Side-chain choices in a minibinder for holo-[acyl-carrier-protein] synthase

The target is holo-[acyl-carrier-protein] synthase from Synergistota.

Target sequence: MIKGIGIDLCDIERMKKAAARAGFVERLFSKNEIAYAGDRADAALHYAAAFAAKEALAKAGGWGLGKMGLDACEVIRTEKGPIFNFSADFQSRLDEEGINQVFLSISHESGMAAAMVVLEG

Starting binder sequence: MKLTKRERAEIAIALAAKHLGKANGVKVYIDLKPELAKIVDEKFKKSNVKIKSRKEFLEYGAKEFKKEFKKD

All structures and outcomes here are computed predictions, not experimental measurements.

1. For binding to the target, p.Phe57Met is predicted to be detrimental. In the starting binder, Phe57 on helix 3 lies against Ile5, Met116 and Val118, a hydrophobic patch on the target's strands. Methionine keeps only the Ile5 contact, which suggests that a flexible chain covers this patch less well than a phenyl ring. The starting binder remains the working design.

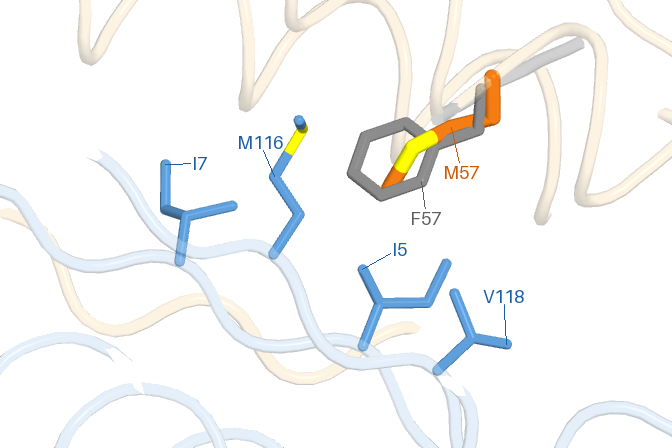
The p.Phe57Met site with target Ile5, Ile7, Met116 and Val118, showing the old side chain in gray, the new in orange and target residues in blue. Each close-up shows one of several predicted models, with close polar atoms joined by dashes; the text counts only contacts that most of the models share.

2. Where p.Arg54Ala is made, the binder's predicted affinity climbs. Arg54 on helix 3 touches target Phe103 and Val118 and forms a salt bridge with Glu120. Alanine gives up Glu120 but keeps both hydrophobic partners, and binder Leu58 now reaches target Phe103. A small side chain may seat the helix more comfortably, outweighing the lost charge pair. The mutation is carried forward.

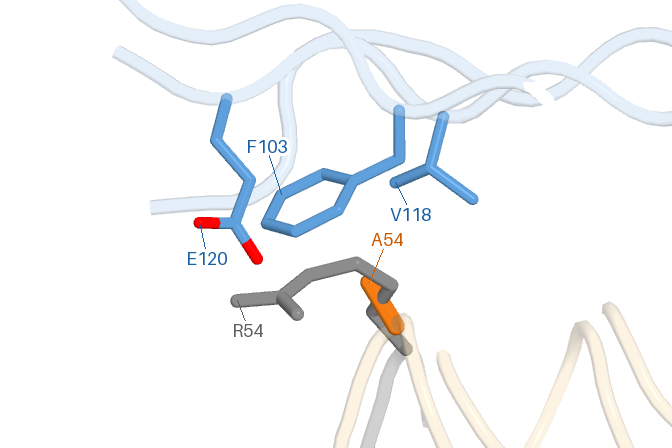
The p.Arg54Ala site with target Phe103, Val118 and Glu120.

3. Modelled binding by the mutant carrying p.Ile13Leu and p.Phe44Leu surpasses that of the working design. On helix 1, Leu13 keeps isoleucine's contacts with target Ile7 and Met116 and adds Leu9. Position 44, on helix 2, has no steady target contact before or after. Elsewhere, binder Arg6 gains target Met112 and binder Val26 gains target Ile2, while binder Ala17, Leu58 and Phe69 lose target Ile5, Phe103 and Leu9, respectively. A better fit at position 13 is plausible, but neither mutation is tested alone. Both are kept.

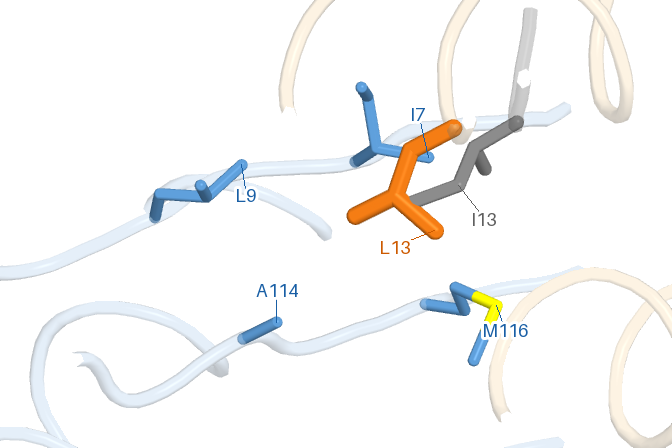
The p.Ile13Leu site with target Ile7, Leu9, Ala114 and Met116.

4. For binding to the target, p.Phe69Ala is predicted to be beneficial. Phe69, near the end of helix 3, rests against target Glu109, Ser110 and Met112. Alanine keeps Glu109 and makes a backbone hydrogen bond to Ser110. On helix 1, binder Lys5 now reaches target Ser110 and Met112, and binder Ala9 also meets Met112. Removing the ring may give helix 1 room to settle. Ala69 joins the working design.

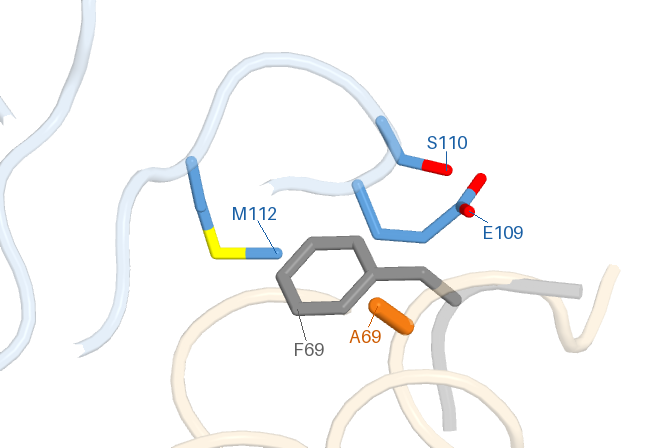
The p.Phe69Ala site with target Glu109, Ser110 and Met112.

5. Where p.Lys5Leu and p.Ala69His are made together, computed affinity slips. Binder Leu5 only grazes target Ser110 and loses Met112, while His69 touches target Glu109 and Ser110 without the backbone hydrogen bond. Binder Ala9, Leu13 and Phe65 also lose target Met112, Met116 and Leu9, respectively. Both helices seem to loosen, though the two mutations' effects cannot be separated. Neither is kept.

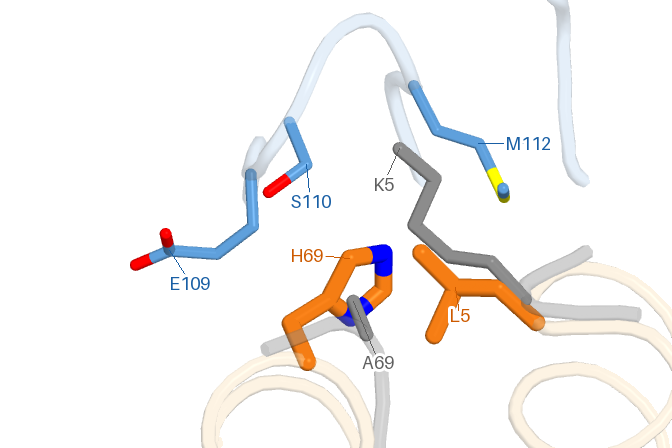
The p.Lys5Leu and p.Ala69His sites with target Glu109, Ser110 and Met112.

6. Predicted binding by the mutant carrying p.Ala9Leu and p.Gly61Trp trails that of the working design by a wide margin. At binder position 9, leucine touches target Leu9 and Met112, as alanine does. Gly61 on helix 3 scarcely reaches target Met116, whereas tryptophan spreads over Ser105 to Ser107 and Ala114 to Met116, hydrogen bonding to Ser105. Meanwhile, binder Lys5 and Glu10 lose their target contacts. Added bulk may prop the surfaces apart, so new contacts need not mean a better fit. The pair is dropped.

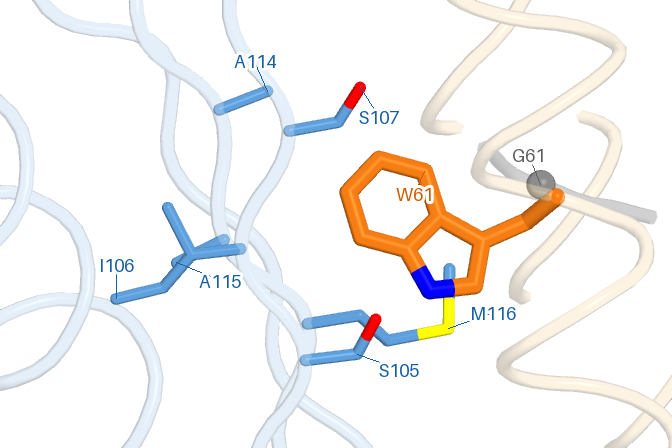
The p.Gly61Trp site with target Ser105, Ile106, Ser107, Ala114, Ala115 and Met116.

7. For binding to the target, p.Leu13Gln is neutral in the prediction. Glutamine keeps target Ile7 and Leu9, loses Met116 and hydrogen bonds to the backbone of Ala115, while binder Arg6 loses target Leu9. The new bond may offset the cost of placing an amide among hydrophobic groups. The working design retains Leu13.

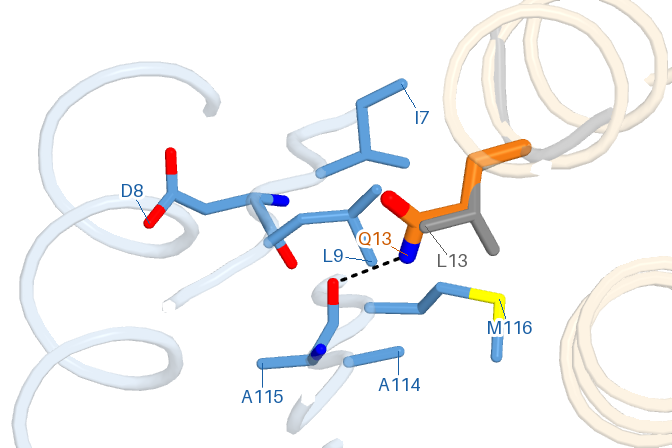
The p.Leu13Gln site with target Ile7, Leu9, Ala115 and Met116.

8. Where p.Leu20Ile and p.Phe57Ile are combined, predicted affinity falls sharply. On helix 1, Ile20 keeps target Ile5 but loses Ile2. Ile57 merely brushes target Ile2, Met116 and Val118, giving up the ring's close packing, although binder Leu58 gains target Phe103, Leu104 and Val118. Isoleucine branches near the backbone and suits helices less well than leucine, so both coverage and helix stability may suffer. Neither mutation is carried forward.

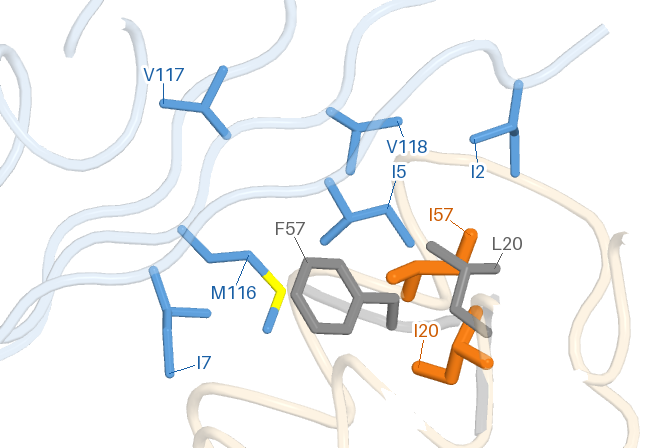
The p.Leu20Ile and p.Phe57Ile sites with target Ile2, Ile5, Met116 and Val118.

9. Computed binding by the mutant carrying p.Glu10Phe and p.Phe57Trp falls far behind that of the working design. On helix 1, Phe10 keeps glutamate's contact with target Leu9 and adds Ile7. Trp57 loses target Ile5 and Val118 and only skims Met116. The larger ring may not fit where phenylalanine does, though this pair alone cannot establish the cause. Both mutations are set aside.

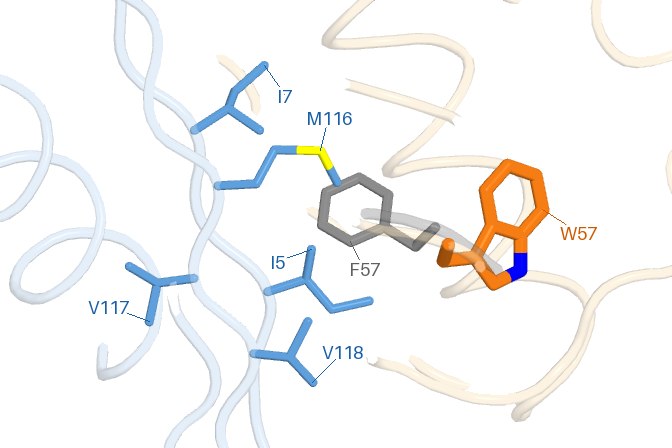
The p.Phe57Trp site with target Ile5, Ile7, Met116 and Val118.

10. For binding to the target, p.Lys52Arg is predicted to be neutral. In this binder loop, either residue makes only glancing contact with target Ile2. Exchanging one long, positive side chain for another at the margin presumably alters little. Lys52 stays.

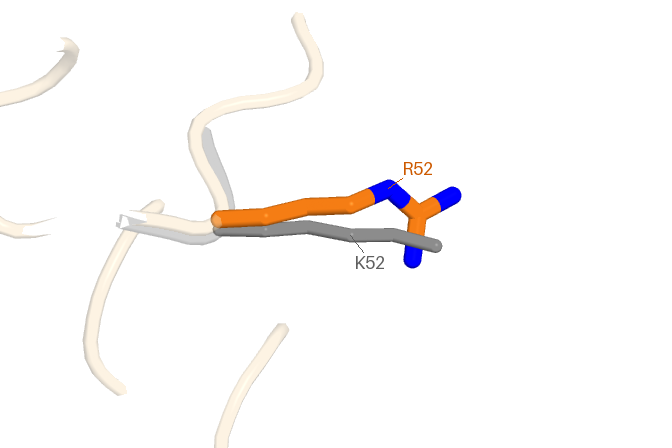
The p.Lys52Arg site, with no target residue near enough to be drawn.

11. Where p.Gly21Phe and p.Ala69Trp are made, modelled affinity drops steeply. Phe21 on helix 1 rests against target Ile5, which glycine hardly reaches. Trp69 touches target Glu109 and Met112 and hydrogen bonds to the Ser110 backbone, but binder Lys5 and Ala9 lose the contacts they gain in mutant 4. A large ring at 69 may compete with helix 1 for Met112, although Phe21 could also contribute. The working design is unchanged.

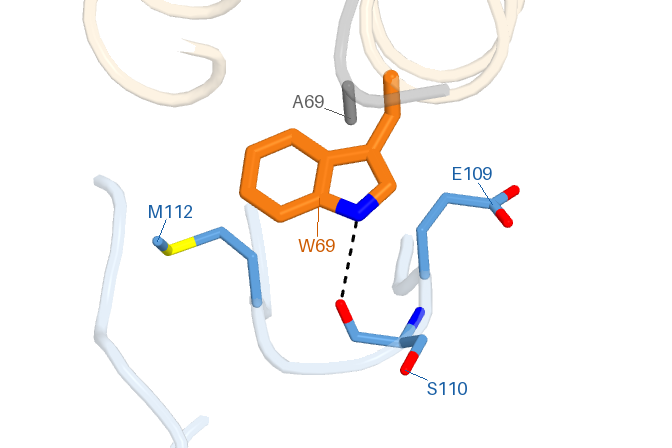
The p.Ala69Trp site with target Glu109, Ser110 and Met112.

12. Predicted binding by the p.Ala54Phe mutant is far weaker than that of the working design. Both side chains touch target Phe103 and Val118, so the contacts do not explain the loss. Since alanine also outperforms arginine, a reasonable inference is that this site has little room. Ala54 is retained.

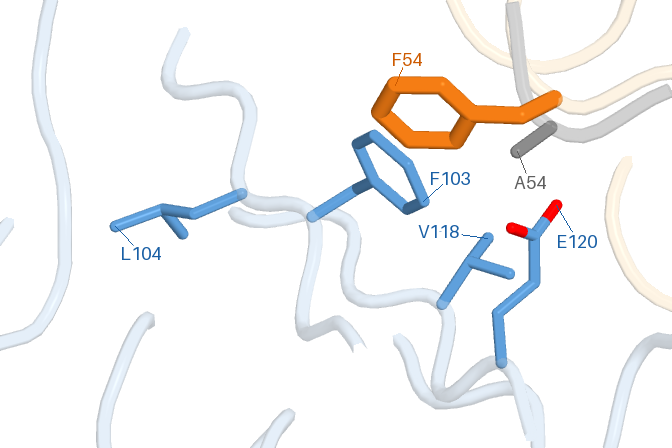
The p.Ala54Phe site with target Phe103, Leu104, Val118 and Glu120.

13. For binding to the target, p.Gly61Gln together with p.Phe65Asn is predicted to be highly detrimental. In the working design, Gly61 lies just within reach of target Met116, and Phe65, a turn along helix 3, nestles among target Leu9, Ser107, His108, Glu109, Met112 and Ala114. The mutant cannot be placed reliably, so its contacts are unknown. Losing the ring, crowding position 61 or both could be responsible. Neither mutation is kept.

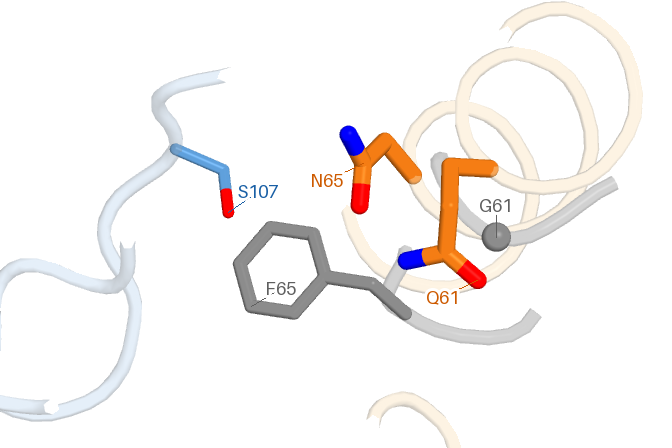
The p.Gly61Gln and p.Phe65Asn sites with target Ser107, the old binder superimposed on the new pose.

14. Where p.Ala69Leu is made, predicted affinity is preserved. Leucine touches target Glu109 and Met112 without the hydrogen bond to Ser110. Binder Lys5 loses target Ser110 and Met112, and binder Arg6 loses target Leu9, so these interactions appear replaceable. The contact between binder Ala9 and target Met112 survives, unlike in mutants 5 and 11, and may matter more. The working design keeps Ala69.

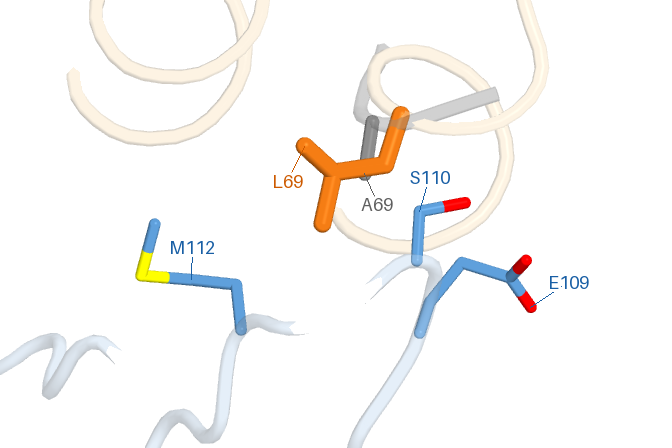
The p.Ala69Leu site with target Glu109, Ser110 and Met112.

15. Modelled binding by the p.Glu10Phe mutant resembles that of the working design. The ring adds target Ile7 to the existing Leu9 contact, binder Leu13 gains target Ala114, and binder Lys5 loses target Ser110. Because this mutation is tolerated alone, Trp57 becomes the likely cause of the loss in mutant 9. Glu10 stays.

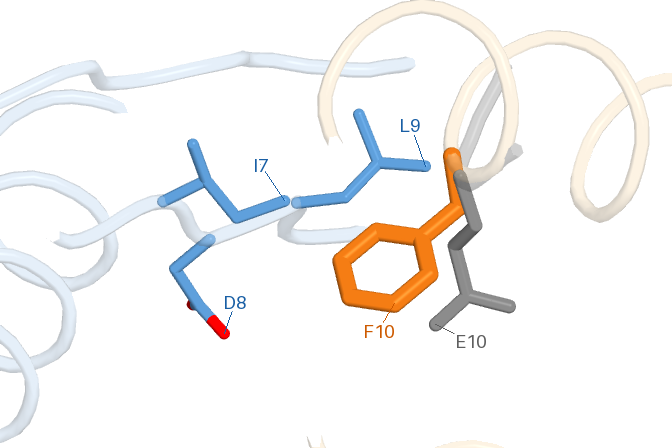
The p.Glu10Phe site with target Ile7, Asp8 and Leu9.

16. For binding to the target, p.Leu20Thr is computed to be neutral. Threonine keeps target Ile5 and loses Ile2, just as isoleucine does in mutant 8. That contact therefore seems dispensable, which points toward Ile57 as the earlier problem without proving it. Leu20 is retained.

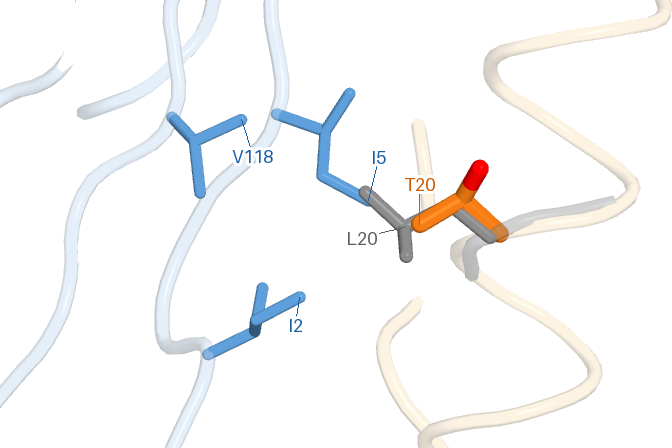
The p.Leu20Thr site with target Ile2, Ile5 and Val118.

17. Where p.Gly61Asp is made, expected affinity plunges. Aspartate presses against target Met116, which glycine only approaches. Binder Leu13 gains target Ala114, and binder Glu10 loses target Leu9. Burying a charge beside methionine is probably costly, and the paired mutants with tryptophan or glutamine here are consistent with a shortage of space as well. Gly61 remains.

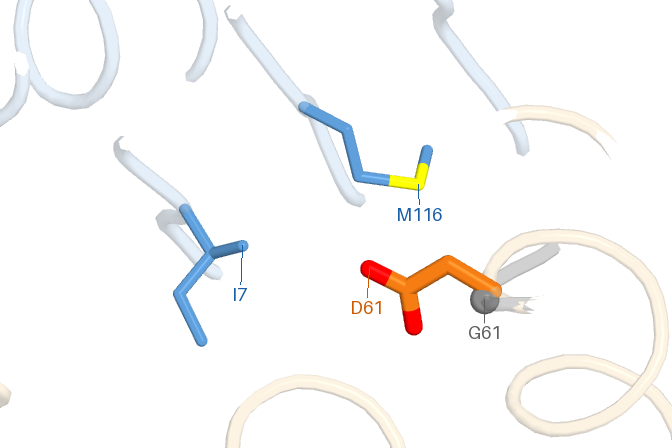
The p.Gly61Asp site with target Ile7 and Met116.

18. Predicted binding by the p.Leu58Pro mutant lags far behind that of the working design. Leu58 lies against target Ser105 and Met116, but the mutant yields no trustworthy arrangement for comparison. Proline lacks the backbone amide hydrogen that a helix needs, so it probably distorts helix 3 beside Phe57. The mutation is discarded.

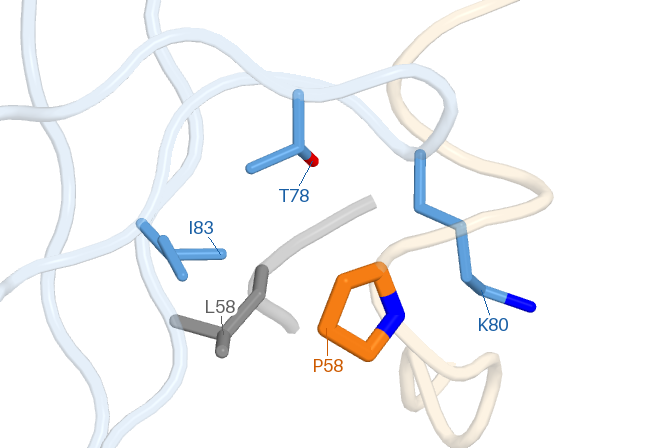
The p.Leu58Pro site with target Thr78, Lys80 and Ile83, the old binder superimposed on the new pose.

19. For binding to the target, p.Leu13Trp is predicted to be strongly detrimental. Tryptophan keeps target Ile7, Leu9 and Met116, adds Ala114 and Ala115, and hydrogen bonds to the Ala115 backbone. However, binder Lys5 loses target Ser110 and Met112, and binder Arg6 loses target Leu9. Mutant 14 tolerates those same losses, so contacts alone do not explain the result. The bulky ring may strain a space that accepts leucine or glutamine. Leu13 stays.

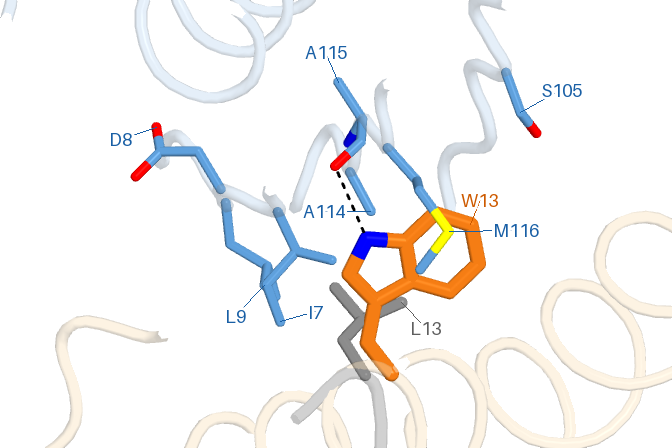
The p.Leu13Trp site with target Ile7, Leu9, Ala114, Ala115 and Met116.

The best design overall is mutant 4, which carries p.Ile13Leu, p.Phe44Leu, p.Arg54Ala and p.Phe69Ala. Its predicted binding is far better than that of the starting binder, and its interface is modelled with confidence.

Final binder sequence: MKLTKRERAEIALALAAKHLGKANGVKVYIDLKPELAKIVDEKLKKSNVKIKSAKEFLEYGAKEFKKEAKKD

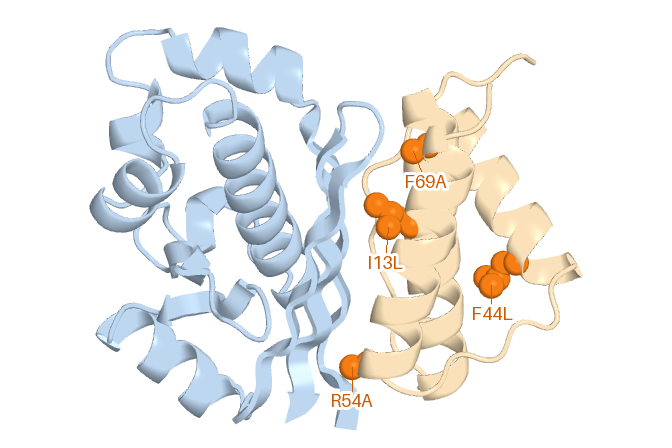
The whole final complex, with the target in pale blue, the binder in pale orange and side chains that differ from the start as orange spheres.

For this target, the predictions favor a binder that lays helices 1 and 3 closely across the largely hydrophobic face of its strands. On helix 3, Phe57 covers target Ile5, Met116 and Val118, and every mutant that replaces it fares worse. Binder Leu58 meets target Ser105 and Met116, while binder Phe65 fills the site around target Leu9, Met112 and Ala114. Hydrophobic side chains seem to suit both, though the only evidence from mutation is a proline and a double mutant. Around these residues, the predictions favor small ones: alanine at 54, glycine at 61 and alanine at 69, where leucine also serves.

On helix 1, position 13 faces target Ile7, Leu9 and Met116 and favors a medium-sized side chain, either leucine or a glutamine that can hydrogen bond to the target backbone. Binder positions 10, 20 and 52 each tolerate the single mutation tried. The predictions argue against large rings at 13, 54 and 69, bulk or charge at 61, and proline within helix 3. Neither a salt bridge nor extra contacts guarantee stronger predicted binding, which seems to depend more on matching each side chain to the space available.